The starting design is a nanobody that rests its CDR loops against the strands of its target, an LtfC/p132/Gp6 beta-sandwich domain-containing protein.

Target sequence: MASVQNLFDPTVQRALPLSKGGDLRFSVIDDRTDPPTPWPAGTVGIAEIENGEELLVFNGELIEGRLDFVLNNERTDAVPATTTKNKVRWTLRIAFASDPTTEIPVYEGPIYRGPYG

Starting nanobody: EVQLVESGGGLVQPGGSLRLSCAASGRTSSIIAMAWFRQAPGQEREFVAGIVPFSGRTLYADSVRGRFTNSRDNSKNTLYLQMNSLRAEDTAVYYCAANDPNQSGSLRSASMYDYWGQGTLVTVSS

The predicted pose of the binder on its target:
Amino acid sequence: MASVQNLFDPTVQRALPLSKGGDLRFSVIDDRTDPPTPWPAGTVGIAEIENGEELLVFNGELIEGRLDFVLNNERTDAVPATTTKNKVRWTLRIAFASDPTTEIPVYEGPIYRGPYG
Amino acid sequence: EVQLVESGGGLVQPGGSLRLSCAASGRTSSIIAMAWFRQAPGQEREFVAGIVPFSGRTLYADSVRGRFTNSRDNSKNTLYLQMNSLRAEDTAVYYCAANDPNQSGSLRSASMYDYWGQGTLVTVSS
Repeated sequence: MASVQNLFDPTVQRALPLSKGGDLRFSVIDDRTDPPTPWPAGTVGIAEIENGEELLVFNGELIEGRLDFVLNNERTDAVPATTTKNKVRWTLRIAFASDPTTEIPVYEGPIYRGPYG
Repeated sequence: EVQLVESGGGLVQPGGSLRLSCAASGRTSSIIAMAWFRQAPGQEREFVAGIVPFSGRTLYADSVRGRFTNSRDNSKNTLYLQMNSLRAEDTAVYYCAANDPNQSGSLRSASMYDYWGQGTLVTVSS
């Protein structure tokens, strides 16, 4: 389960691990406290994968205070791993209903694929 | 629950410019992607330009890159398409589209979008 940094922390650099034929499922929680604080109602989370020619967008579903993401393989199987020749990247941003015009970057980084694709 | 109204279509000469508008109303806070599509007579509907309002990221079809600019008025939930250097092959009905938050995928895909406007006709003719 992935965590989100405080609003005042730098964006977390993180590879997005895709596997051919498999969905990627993860949750983003506010774990700055123990126990984690639920995301406020109306919180929006969006993951994007882009390379300048294609832009894939995945909306998080807010369930019981966590943002749940499903990046289905039908959409992601064609996404190559990031290399010096393939500049594909991903980001994850959130916004609160109380200030919806302020997007907060949480994760960004390359696409990683293991040896079996 | 989202309504989209296009405007700004008309007749223009080759090389001319036109600006289309798409006003969104209703539950607009649920929109995560907006796009323009076009359909010429006898052709499949094709992607023209898309934007993610949340991040401001944009994507263009190769046939319009460098000539068309997608932009958004943050205060009015209005999407614009500035079309420059128009050609006869740009003649089409232009549709604005938006998705619900439960749809995910490529901005290029018509299946991404749940809400569609009525369309506005652009004719490029001498």

Numbering is sequential along each chain, not by an antibody scheme. In the binder's CDR3, G105 and L107 pair backbone to backbone with target V57 and L55, while S104, S106 and R108 add polar contacts. In CDR2, F54 lies against target I46, R93, I94, A95 and E103, and S55 and R57 engage target E48. I32 of CDR1 touches target I46, V57 and N59.

All structures and outcomes here are computed, and none has been confirmed by experiment. Each variant mutates the template, the best design so far, and is compared with it.

## Variant 1

What happens with F to Y at position 54, S to A at 55 and R to M at 57, all in CDR2?

Prediction: Affinity decreases sharply, and no reliable pose emerges. A55 cannot hydrogen bond to target E48, M57 cannot form salt bridges with target E48 and E50, and Y54 adds a hydroxyl to a packing ring. Any of these could be responsible.

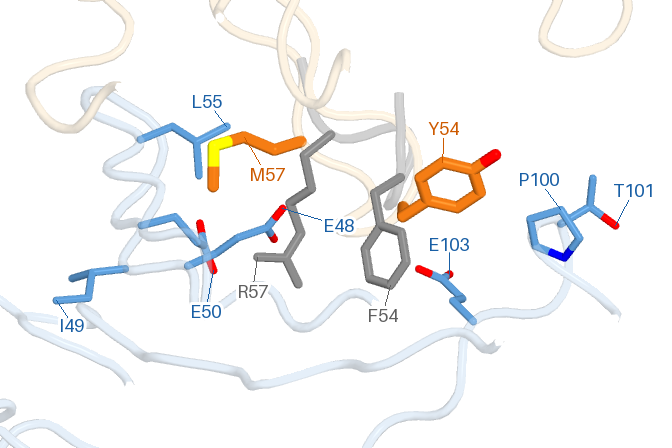
F to Y at 54 and R to M at 57, laid onto the earlier pose near target E48, E50 and E103, with old side chains gray, new ones orange and target residues blue. Each close-up shows one of several predicted models, with close polar atoms joined by dashes; the discussion ignores those that don't recur across predictions.

## Variant 2

How does L to A at position 107, in CDR3, fare?

Prediction: Affinity decreases greatly, leaving the binding mode uncertain. Leucine covers target L55 and V57. Alanine could make the same backbone hydrogen bond, so the lost hydrophobic bulk is the likely cause.

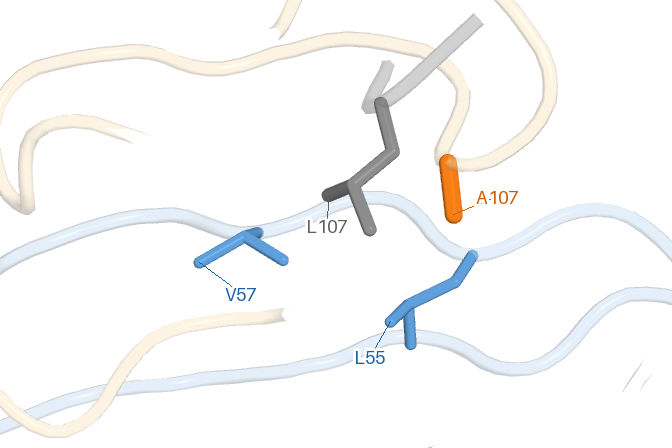
L to A at 107, beside target L55 and V57.

## Variant 3

What follows from S to Q at position 104 with L to I at 107?

Prediction: Affinity increases greatly, and this becomes the template. Q104 keeps serine's contacts with target F58, R75 and the N59 backbone, and adds a hydrogen bond to the N59 side chain. I107 stays on target L55 but leaves V57, which binder V52 now touches. Glutamine's reach may help, though neither mutation is tested alone.

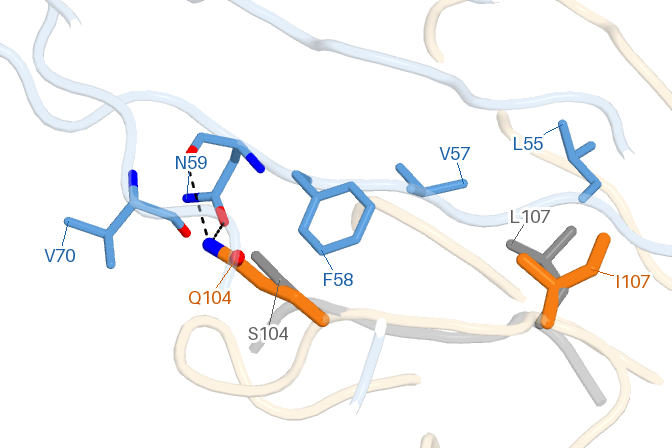
S to Q at 104 and L to I at 107, along target L55, V57, F58 and N59.

## Variant 4

What about I to V at position 32, S to E at 55 and R to T at 57?

Prediction: There is a large decrease in affinity, with no dependable pose. Valine offers less surface to target I46, V57 and N59, and threonine gives up the salt bridge to target E50. E55 may also be repelled by target E48, serine's former partner.

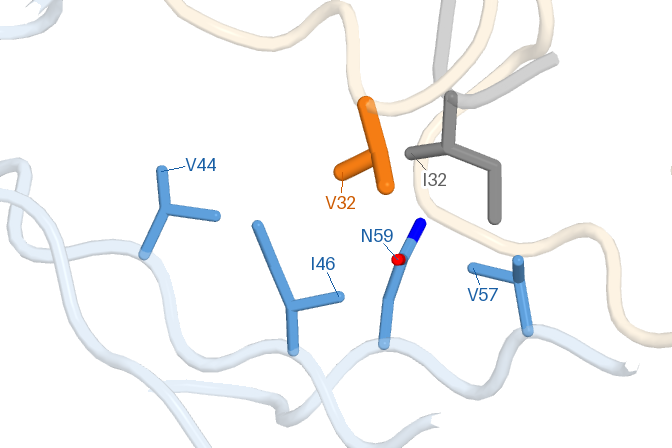
I to V at 32, near target I46, V57 and N59.

## Variant 5

How do F to R at position 54 and G to E at 105 change things?

Prediction: Affinity decreases steeply, and the binder cannot be placed with confidence. Arginine brings positive charge to a largely hydrophobic patch bordered by target R93. Glutamate may crowd the backbone pairing that G105 makes with target V57.

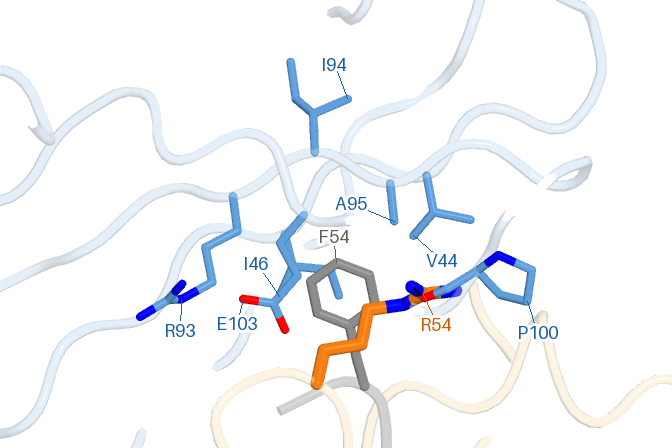
F to R at 54, near target V44, I46, R93 and E103.

## Variant 6

What does F to Q at position 54 do alone?

Prediction: Affinity decreases. Phenylalanine spans target V44, I46, R93, I94, A95 and E103, whereas glutamine touches only I46. Binder V52 also loses its packing, and new hydrogen bonds from Q104 apparently do not compensate. The patch seems to prefer a nonpolar side chain.

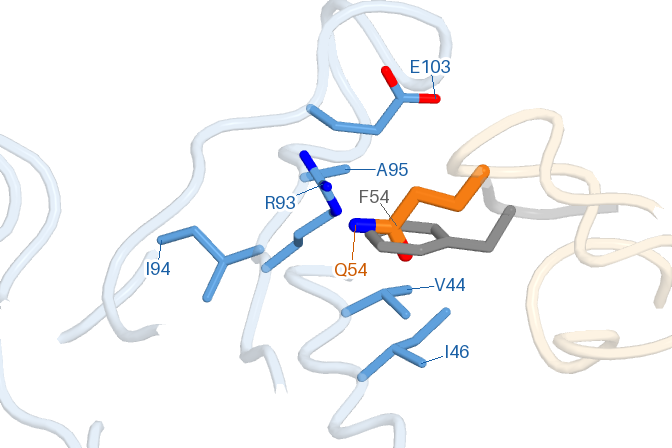
F to Q at 54, facing target I46, R93 and A95.

## Variant 7

What comes of F to I at position 54 with G to T at 105?

Prediction: A large decrease in affinity comes with an unresolved pose. Isoleucine is hydrophobic, but branches close to the backbone and may fit the ring's site poorly. Threonine could instead obstruct the pairing with target V57.

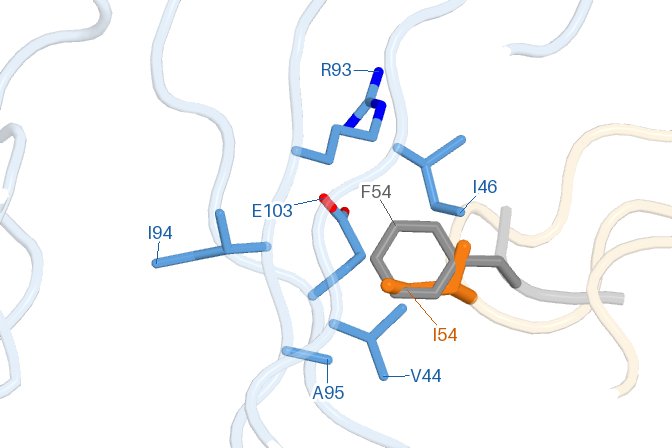
F to I at 54, near target V44, I46 and R93.

## Variant 8

How do P to R at position 101 and R to W at 108, both in CDR3, fare?

Prediction: Affinity decreases greatly, and no trustworthy pose remains. P101 only grazes target N59, while R108 hydrogen bonds to the target E53 backbone and lies against E54. Tryptophan may suit that acidic loop poorly, or R101 may disturb CDR3.

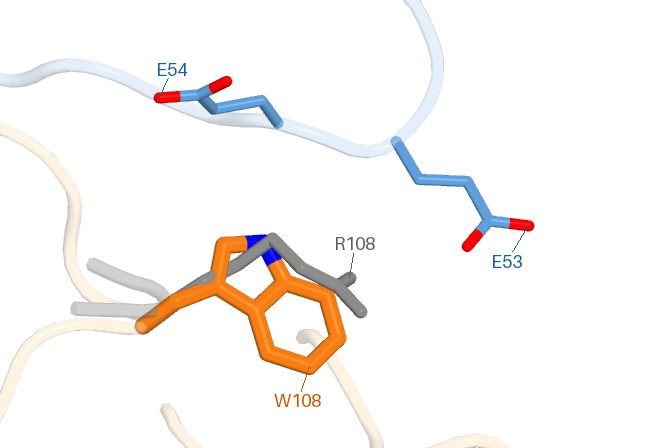
R to W at 108, beside target E53 and E54.

## Variant 9

What results from R to L at position 57, G to Q at 105 and S to T at 106?

Prediction: The decrease in affinity is large, and the pose is uncertain. Leucine cannot form a salt bridge with target E50. The other mutations add bulk where CDR3 runs close to target E54, L56 and V57, so crowding is also plausible.

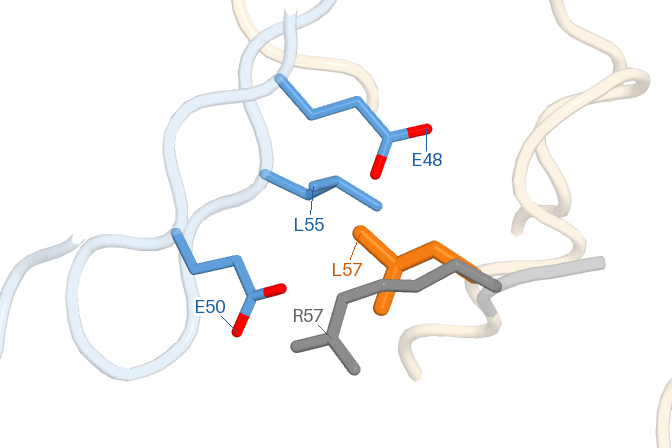
R to L at 57, laid onto the earlier pose near target E48, E50 and L55.

## Variant 10

What is the effect of P to G at position 101?

Prediction: Affinity increases, and the mutation enters the template. Both residues merely brush target N59, and binder V52 gains contact with target E48. The contacts explain little, but glycine may let CDR3 settle more comfortably.

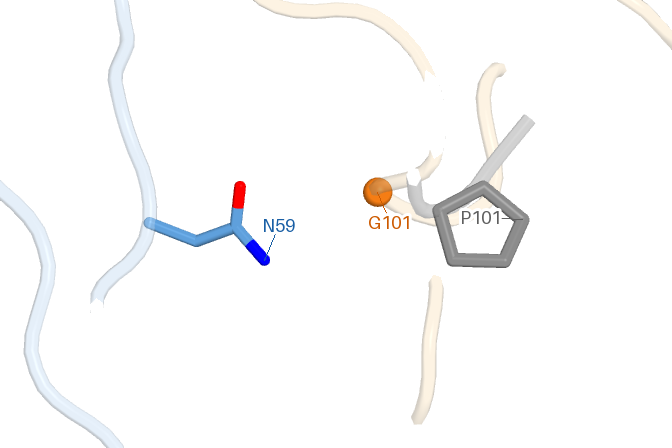
P to G at 101, near target N59.

## Variant 11

What about P to W at position 53, F to L at 54 and Q to S at 104?

Prediction: Affinity decreases sharply. Position 53 has no lasting target contact before or after. L54 keeps target I46, R93, A95 and E103 but loses V44 and I94, and S104 loses the hydrogen bond to target N59. Binder I32 and V52 also leave target V57. No single cause can be separated.

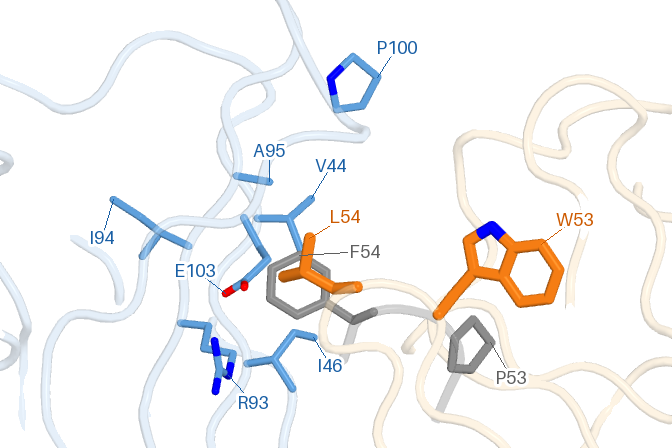
F to L at 54 and P to W at 53, near target I46, R93 and E103.

## Variant 12

What happens with A to V at position 33, F to L at 54 and Q to E at 103?

Prediction: Affinity increases, and the template takes all three mutations. In CDR1, V33 presses on target V57, which alanine hardly reaches. In CDR3, E103 turns a glancing contact with target R75 into a salt bridge. These gains may offset the smaller footprint of L54, on target I46, R93 and E103. Leucine is evidently tolerated in this combination.

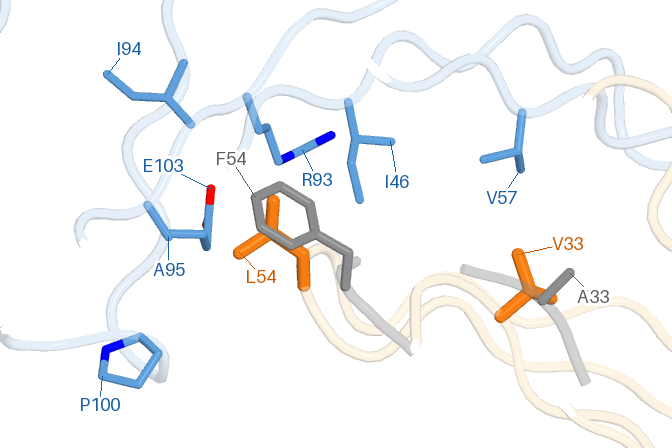
F to L at 54 and A to V at 33, near target I46, V57 and R93.

## Variant 13

How does R to L at position 108 fare?

Prediction: Affinity decreases. Leucine rests against target E54 but cannot donate arginine's hydrogen bond to the E53 backbone. Although binder R65 gains a salt bridge to target E53, this acidic loop seems to prefer a positive donor at 108.

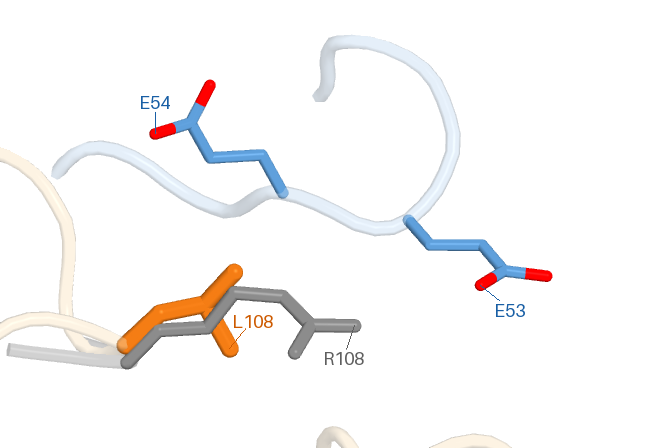
R to L at 108, beside target E53 and E54.

## Variant 14

What if Q to N at position 104 accompanies R to L at 108?

Prediction: Affinity again decreases. N104 preserves glutamine's contacts with target F58, N59 and R75, while L108 loses the bond to target E53. Since L108 alone gives a similar result, it is the likelier cause.

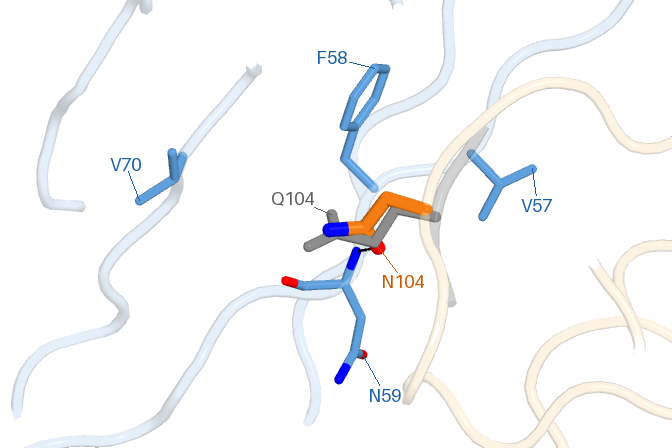
Q to N at 104, near target F58 and N59.

## Variant 15

What follows from V to I at position 52, L to G at 54 and G to N at 105?

Prediction: Affinity decreases greatly, and the binder adopts a different pose. I52 moves from target E48 to E50, G54 trades side-chain packing for a backbone bond to target E48, and N105 pairs with target L55 instead of V57. Both the emptied patch and the shifted pairing may contribute.

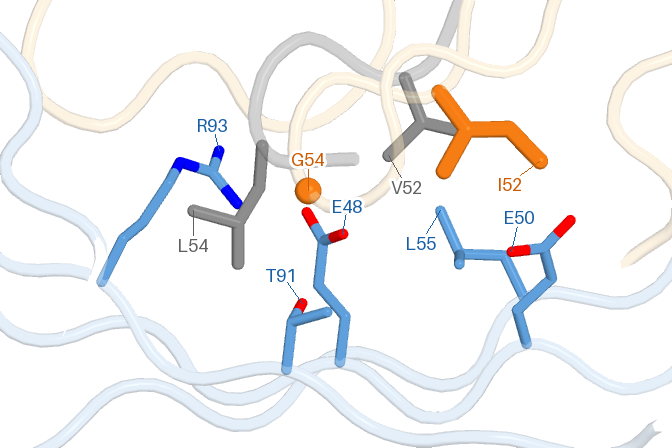
L to G at 54 and V to I at 52, with the old binder laid onto the new pose near target E48, E50 and R93.

## Variant 16

How do R to T at position 57 and Q to N at 104 fare together?

Prediction: Affinity is essentially unchanged, and the template stays. T57 replaces the salt bridges to target E48 and E50 with a hydrogen bond to E48, and still touches target L55. Removing a positive charge near target R93 may balance that loss. N104 keeps glutamine's contacts.

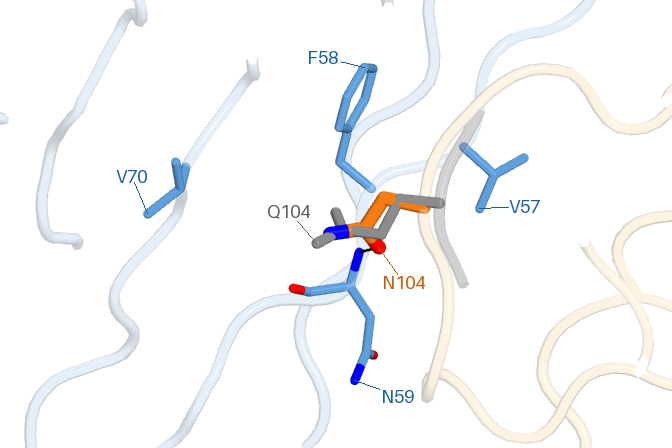
Q to N at 104, beside target V57, F58 and N59.

## Variant 17

What does S to N at position 55 do?

Prediction: It brings a large decrease in affinity. Asparagine still hydrogen bonds to target E48 but leans on target E103 instead of R93. Binder V52 and L59 lose contact with target E48 and E54, respectively, suggesting that the extra bulk displaces CDR2.

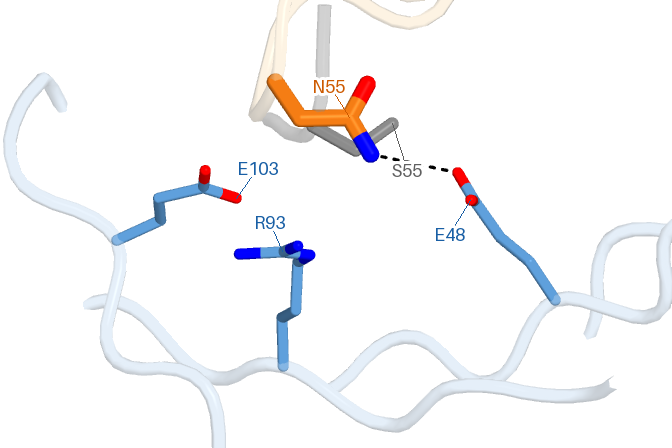
S to N at 55, among target E48, R93 and E103.

## Variant 18

What is the effect of Q to I at position 104?

Prediction: Affinity decreases steeply. Isoleucine lies against target F58, L71 and R75, but the hydrogen bonds to the N59 backbone and to R75 disappear. Added hydrophobic contact apparently cannot replace them.

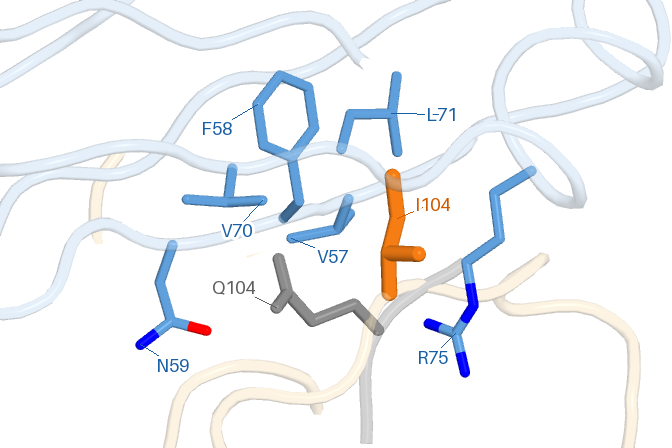
Q to I at 104, near target F58, N59, L71 and R75.

## What the predictions favor

The best design is variant 12, with a confidently modelled interface and a large increase in predicted affinity over the start. It carries V33, L54, G101, E103, Q104 and I107.

Final nanobody: EVQLVESGGGLVQPGGSLRLSCAASGRTSSIIVMAWFRQAPGQEREFVAGIVPLSGRTLYADSVRGRFTNSRDNSKNTLYLQMNSLRAEDTAVYYCAANDGNEQGSIRSASMYDYWGQGTLVTVSS

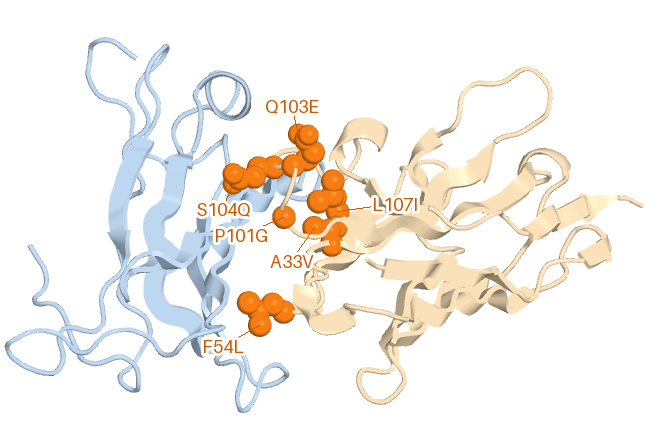
The whole final complex, with the target pale blue, the binder pale orange and side chains that differ from the start as orange spheres.

The predictions favor a CDR3 that pairs with the target's L55 to N59 strand, with glycine at 105 and a bulky aliphatic residue at 107. Every replacement of G105 fares badly, though always alongside other mutations. Position 104 suits glutamine, or probably asparagine, which can hydrogen bond to target N59. Arginine at 108 suits the acidic loop, and glycine is preferred to proline at 101. Valine at 33, on target V57, and glutamate at 103, opposite target R75, are supported only in combination.

In CDR2, the predictions favor phenylalanine or leucine at 54 against target I46 and R93, and a small serine at 55 beside target E48. Position 57 appears to accept arginine or threonine, both able to engage that glutamate. They argue against alanine at 107, glutamine at 54, asparagine at 55, and hydrophobic replacements for the hydrogen bond donors at 104 and 108.